Sequence variants of a minibinder against a PemK/MazF family toxin

The target was a type II toxin-antitoxin system PemK/MazF family toxin.

Target sequence: MIAGLGHGQVWWADMDKVRPVVVLTRSGIAERLSRVVIAPVTGVVRDIPTEIPIGTEAGVADGSVVNVDNVQLVPVDRLLGRAGTIPEERWTEVCAAVAHMMGCSRAVPTLAEGSSPMR

Starting binder sequence: MRISEKARELLEILEANAERIGPENAEKANLVRRQLKEIIEEAERAEREGAPQEEMDELARRLERMHKLMKSLFGAAGISTDEIRRIMRAN

The predicted pose of the binder on its target:
């Protein structure tokens, strides 16, 4: 467990190599879990909708992208140290990328309208 | 070997190689430096006061995470794998 762990945080993580990751598991729950969902950050850009550009504002090198197509569930012991945070005003970009990765409509209604795809 | 002594050795290694790290890795180096100083303070207190094993185990895990992050830091700075292993072998 890592106290205060929450979504939007960028951490150096012990993956296939040490690389930055973005925590996706929501705040409030993430700090109580032994494993959390992350998206890796990479400098290899494919220029597709599921990649979100981030840089020094989030604690990583400019030219980096969050790769939402490669989300993973990882043990919190892999999180070595906090590099930064994605600015709150940009979190909706990450949410939209996750929705795109999942094949969701961006205009998914709230509880009152159900969850069917919108045209 | 005591956790505080291991943490002090890592901090000394970091400081001895600070000029090799360069500005592009400065934020990662600052993170490691800050964390090692905190580990040293907490470990010295815990060792002096006889803290529960669970607290000592958590300090050891934090130190291991810093050890891994330091290896990555030196690799990003262009220090060879063989030299990194030599520098860091104290753990």

All structures, and the effect of every mutation, were predicted by computation rather than measured.

In the first trial, with the starting design as the reference, Gln35Asn raised predicted affinity for the target. The mutation shortened an amide side chain on the binder's second helix by one carbon. Neither version made a lasting contact with the target, so the contacts did not explain the gain. Asn35 became part of the reference.

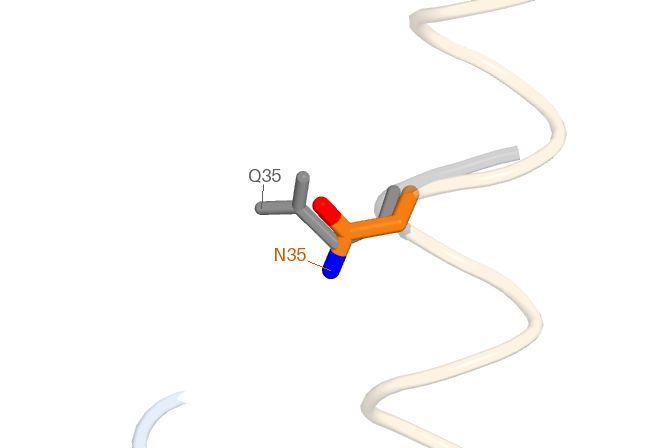
The binder's Gln35Asn mutation, with the old side chain in gray and the new in orange; target residues, blue in these close-ups, were too distant to be drawn here. Each close-up shows one of several predicted models, with close polar atoms joined by dashes; only those that persist from model to model count as bonds in the text.

Judged against the new reference, Lys68Gly greatly diminished predicted binding. Lys68, on the binder's third helix, had rested against the target's Asp14 and Leu80 and formed a salt bridge with Asp14. The glycine variant could not be placed reliably on the target. Removing the side chain probably cost those contacts and may also have loosened the helix. Lys68 stayed.

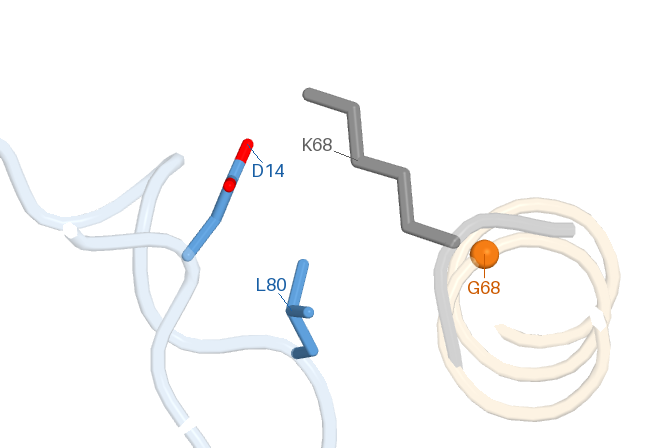
Lys68Gly on the binder, with the target's Asp14 and Leu80.

The Lys28Phe variant was predicted to engage the target far less strongly than the reference did. Lys28, on the binder's second helix, had lain against the target's Trp12, whereas phenylalanine left the arrangement of the complex uncertain. Aromatic rings often pair well, but this space may have suited a flexible chain with a polar tip better than a rigid ring. Lys28 was kept.

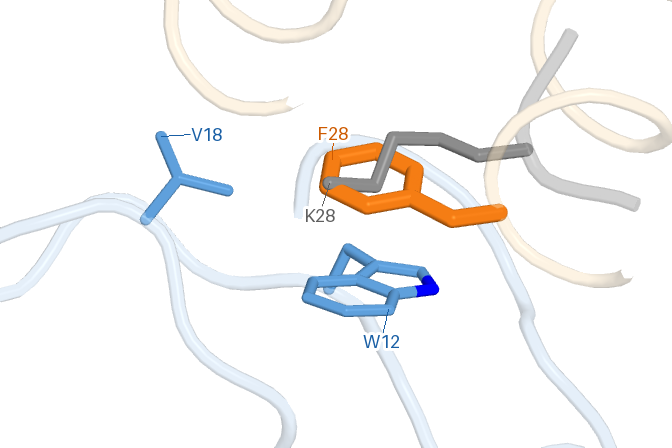
Lys28Phe on the binder, with the target's Trp12 and Val18.

According to the modelling, Arg65Met sharply decreased binding. Arg65, on the binder's third helix, had leaned on the target's Leu80, and no dependable complex emerged with methionine. A long hydrophobic chain might seem a fair partner for leucine, so the loss suggested that arginine's charged end mattered too. The mutation was dropped.

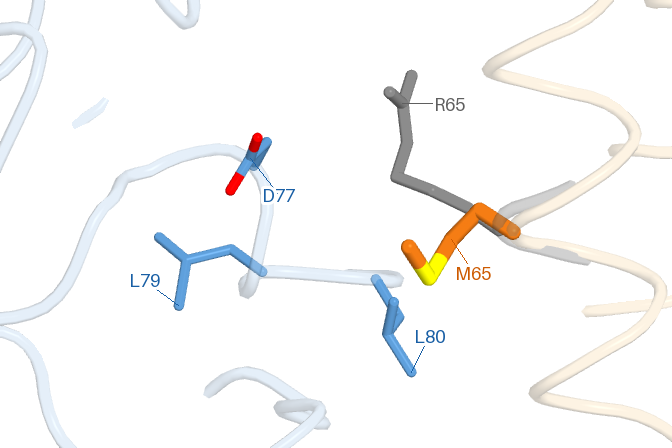
Arg65Met laid onto the earlier design's pose, with the target's Asp77, Leu79 and Leu80.

The next trial introduced Glu27Ala, and the predicted outcome for binding was an improvement. Glu27, on the binder's second helix, had only grazed the target's Gly59, and alanine made no consistent contact. With no new interaction to credit, one possible explanation was the removal of a charge that had no partner at the edge of the interface. Ala27 joined Asn35 in the reference.

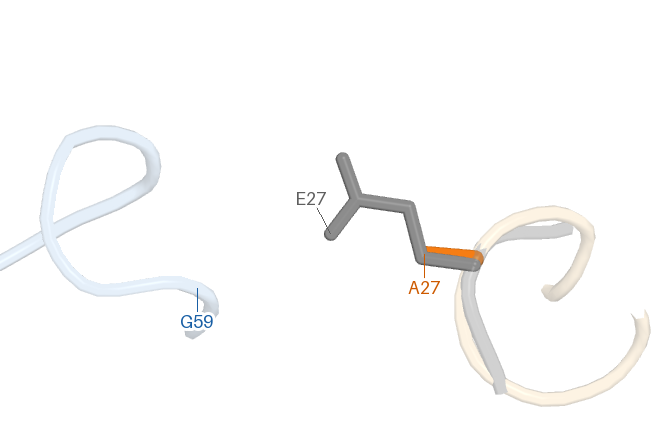
Glu27Ala on the binder, with the target's Gly59.

With Arg65Glu included, the binder was expected to fall far short of the reference. Arginine's contact with the target's Leu80 gave way to a complex with no well-defined arrangement. Glutamate shortened the side chain and reversed its charge, which may have been unfavorable near the target's Asp77. Arg65 remained.

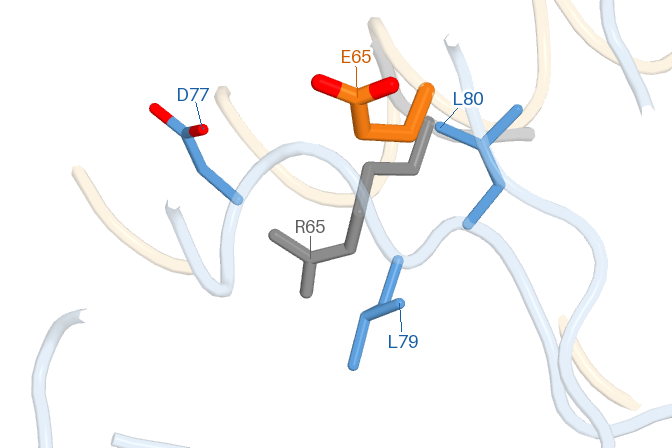
Arg65Glu laid onto the earlier design's pose, with the target's Asp77, Leu79 and Leu80.

With the reference as the baseline, Ser72Thr greatly lowered predicted affinity. Ser72, on the binder's third helix, had sat against the target's Val18, but the threonine variant found no convincing placement. Threonine adds only a methyl group, yet that branch lies close to the backbone, where it may have crowded the contact or strained the helix. Ser72 was retained.

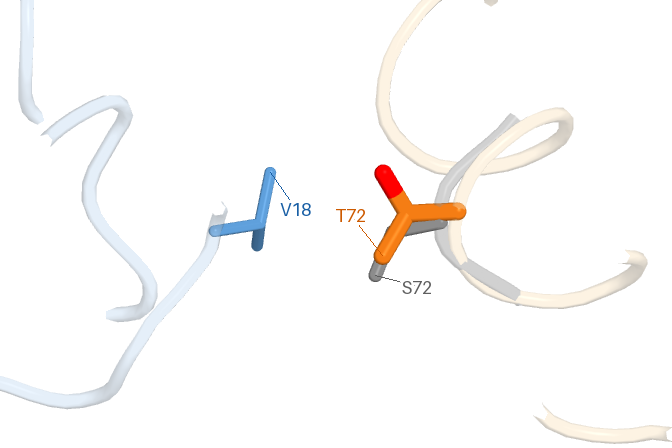
Ser72Thr laid onto the earlier design's pose, with the target's Val18.

Judged against the reference, Leu31Ser conferred greatly improved predicted binding. Leu31, on the binder's second helix, had rested on the target's Gly81 and Arg82. Serine instead sat against the target's Trp12 and formed a hydrogen bond with it. Elsewhere, binder Ala27 now met target Val60, binder Asn35 met target Gly81, and binder Arg34 hydrogen-bonded to the backbone of target Ala83, although the salt bridge from binder Lys68 to target Asp14 was lost. The smaller side chain probably let the second helix settle closer, so that several neighbors reached the target. Ser31 was carried forward with Ala27 and Asn35.

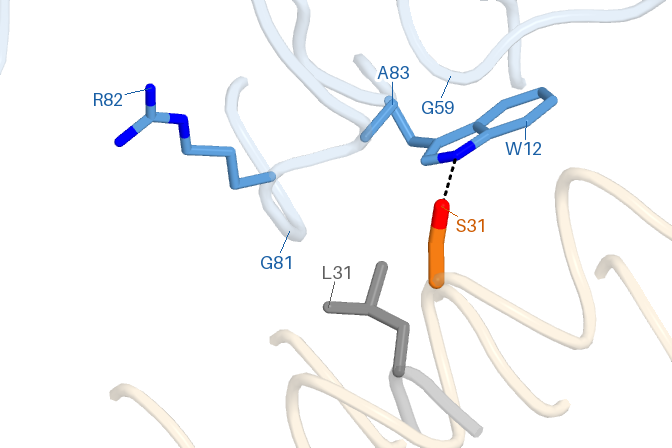
Leu31Ser on the binder, with the target's Trp12, Gly59, Gly81, Arg82 and Ala83.

The Leu69Ala variant was modelled as engaging the target less strongly than this updated reference. Leu69, on the binder's third helix, had touched both Trp12 and Leu80 of the target, while alanine reached only Leu80. Binder Lys68 regained its contact and salt bridge with target Asp14, but binder Arg65 lost a hydrogen bond that the reference made to the backbone of target Leu79. Alanine seemed too short to fill the hydrophobic space, and Leu69 stayed.

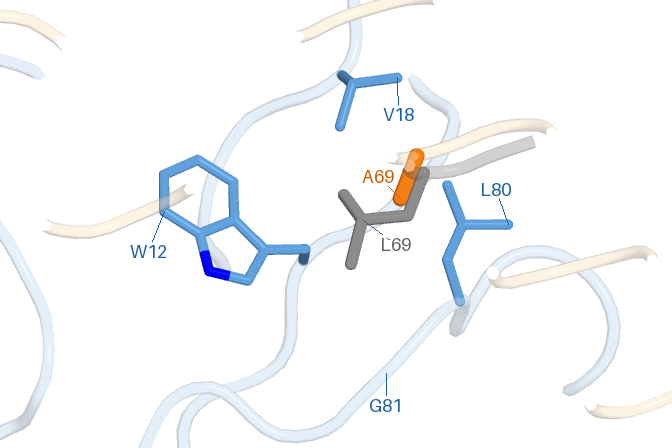
Leu69Ala on the binder, with the target's Trp12, Val18, Leu80 and Gly81.

According to the prediction, Ser72Leu decreased binding. Leucine kept serine's contact with the target's Val18, but the surrounding interface changed. Binder Ala27 met target Trp12, binder Lys28 met target Val18, and binder Lys68 paired with target Asp14. Meanwhile binder Asn35 left target Gly81, and binder Arg65 lost its bond to the backbone of target Leu79. The added bulk may have nudged the binder into a less favorable position despite the new contacts. Ser72 was kept.

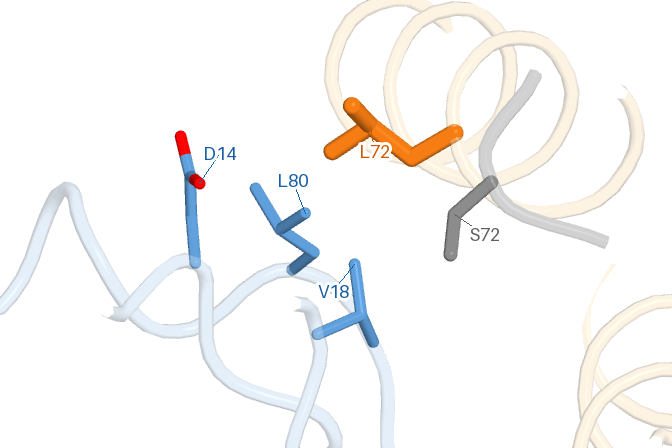
Ser72Leu on the binder, with the target's Asp14, Val18 and Leu80.

The following trial made the mutation Arg65Lys, and predicted binding was essentially unchanged. Like arginine, lysine lay against the target's Leu80 and hydrogen-bonded to the backbone of its Leu79. It also bonded to the backbone of target Val76 and touched target Asp77 and Leu79, without evident benefit. Either long, positively charged side chain appeared to suit the backbone oxygens here. The reference kept Arg65.

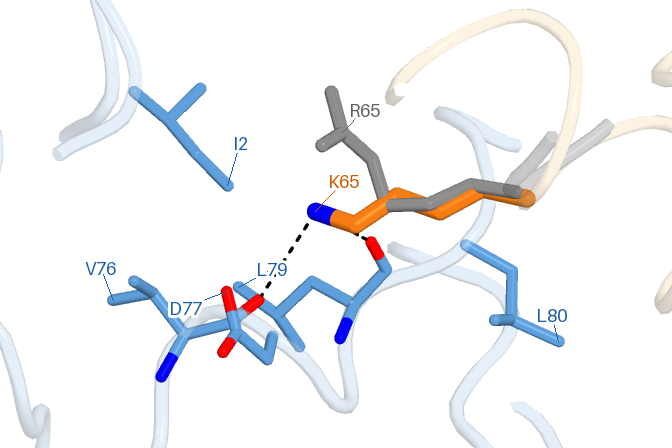
Arg65Lys on the binder, with the target's Ile2, Val76, Asp77, Leu79 and Leu80.

Carrying Leu69Trp, the binder was predicted to underperform the reference by a wide margin. Tryptophan retained leucine's contacts with the target's Trp12 and Leu80 and added its Gly81. Binder Lys68 recovered its salt bridge with target Asp14, but binder Ser31 no longer nestled against target Trp12. The large ring may have overfilled the space and disturbed the fit of the neighboring helix. The mutation was set aside.

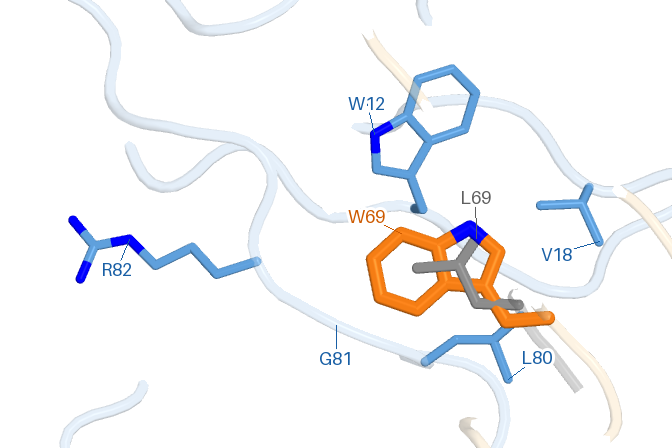
Leu69Trp on the binder, with the target's Trp12, Val18, Leu80, Gly81 and Arg82.

Relative to the reference, Lys28Gln kept predicted affinity at about the baseline. Glutamine lay against the target's Trp12 as lysine had, though binder Asn35 lost touch with target Gly81. This suggested that a flexible polar chain could serve at position 28 without a positive charge. Lys28 remained in the reference.

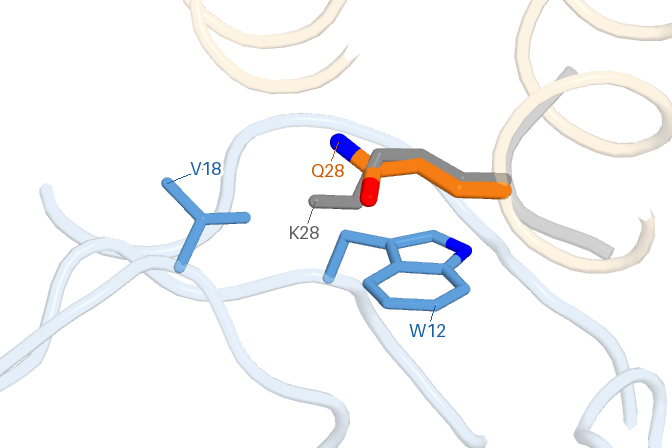
Lys28Gln on the binder, with the target's Trp12 and Val18.

Compared with the reference, Met66Asp conferred diminished predicted binding. Met66, on the binder's third helix, had brushed the target's Leu80 and Gly81, and aspartate brushed only Leu80. Close packing was also lost between binder Ser31 and target Trp12, and between binder Asn35 and target Gly81. Methionine may have supported the interface from behind in a way that a short, charged residue could not. It was retained.

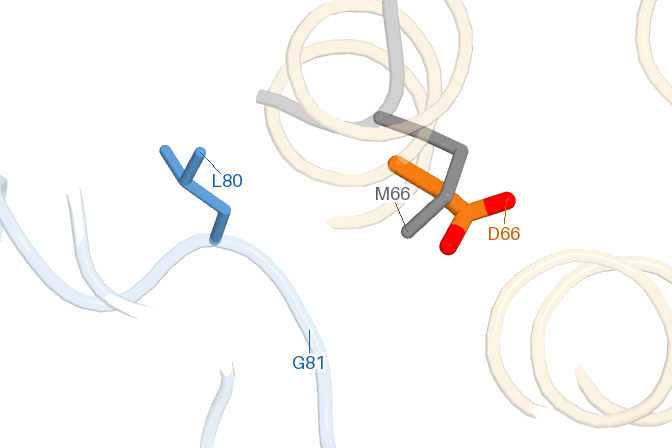
Met66Asp on the binder, with the target's Leu80 and Gly81.

The Leu69Lys variant was computed to engage the target far less strongly than the reference did. Where leucine had spanned the target's Trp12 and Leu80, lysine yielded no trustworthy bound structure. Burying a charge between those hydrophobic side chains was probably too costly. Leu69 stayed.

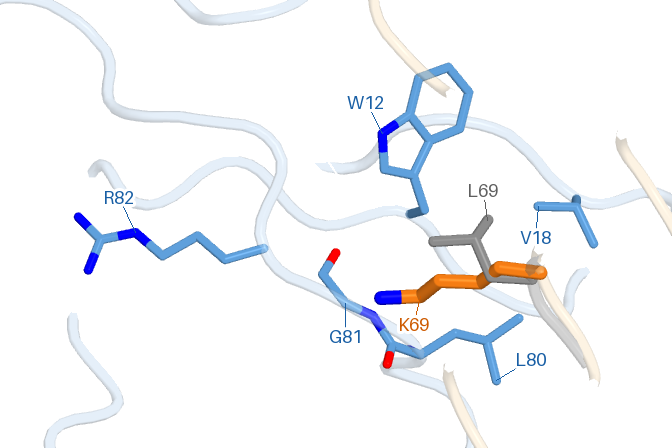
Leu69Lys laid onto the earlier design's pose, with the target's Trp12, Val18, Leu80, Gly81 and Arg82.

According to the modelling, Arg65Trp decreased binding. Tryptophan still touched the target's Leu80 and also reached its Ile2 and Asp77, but the hydrogen bond to the backbone of target Leu79 was gone. Broader contact apparently did not compensate for losing arginine's charged, hydrogen-bonding tip. Arg65 was kept.

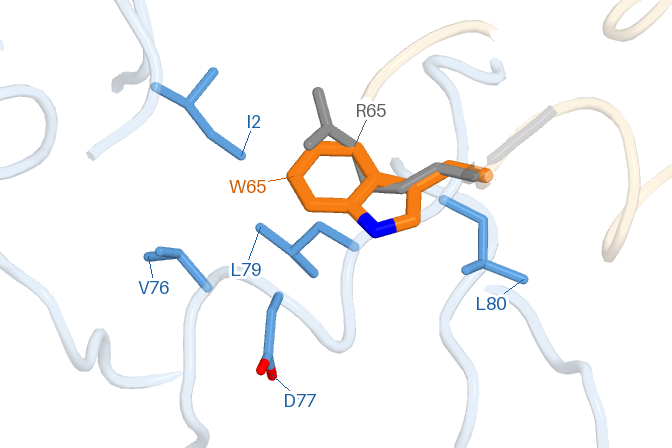
Arg65Trp on the binder, with the target's Ile2, Val76, Asp77, Leu79 and Leu80.

The best design overall combined Glu27Ala, Leu31Ser and Gln35Asn. It was predicted to bind far better than the starting design, and its interface was modelled with confidence.

Final binder sequence: MRISEKARELLEILEANAERIGPENAAKANSVRRNLKEIIEEAERAEREGAPQEEMDELARRLERMHKLMKSLFGAAGISTDEIRRIMRAN

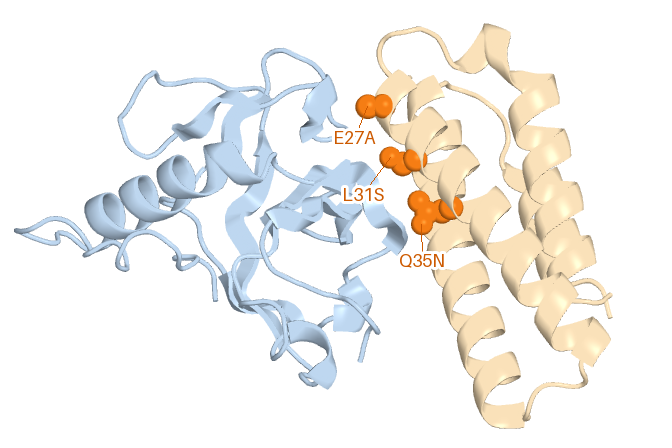
The whole final complex, with the target in pale blue, the binder in pale orange and the side chains that differ from the start as orange spheres.

Taken together, the predictions favored a binder whose second and third helices fitted closely around the target's Trp12 and Leu80 and hydrogen-bonded to the nearby backbone. On the binder's second helix, they favored small side chains: above all Ser31 against target Trp12, along with Ala27 against target Val60 and Asn35 against target Gly81. In the final complex, binder Asn35 also bonded to the backbone of target Arg82, and binder Arg34, which was never varied, to that of target Ala83. Binder position 28 accepted flexible lysine or glutamine beside target Trp12.

On the binder's third helix, the predictions favored arginine or lysine at 65 to reach the backbone of target Leu79, a medium-sized hydrophobic leucine at 69 between target Trp12 and Leu80, and a small serine at 72 against target Val18. They also favored keeping binder Met66 and Lys68, although each was tested against only one alternative and the latter's salt bridge was absent from the best design. They disfavored phenylalanine at 28, a neutral or acidic residue at 65, aspartate at 66, glycine at 68, a tiny, oversized or charged residue at 69, and extra bulk at 31 or 72.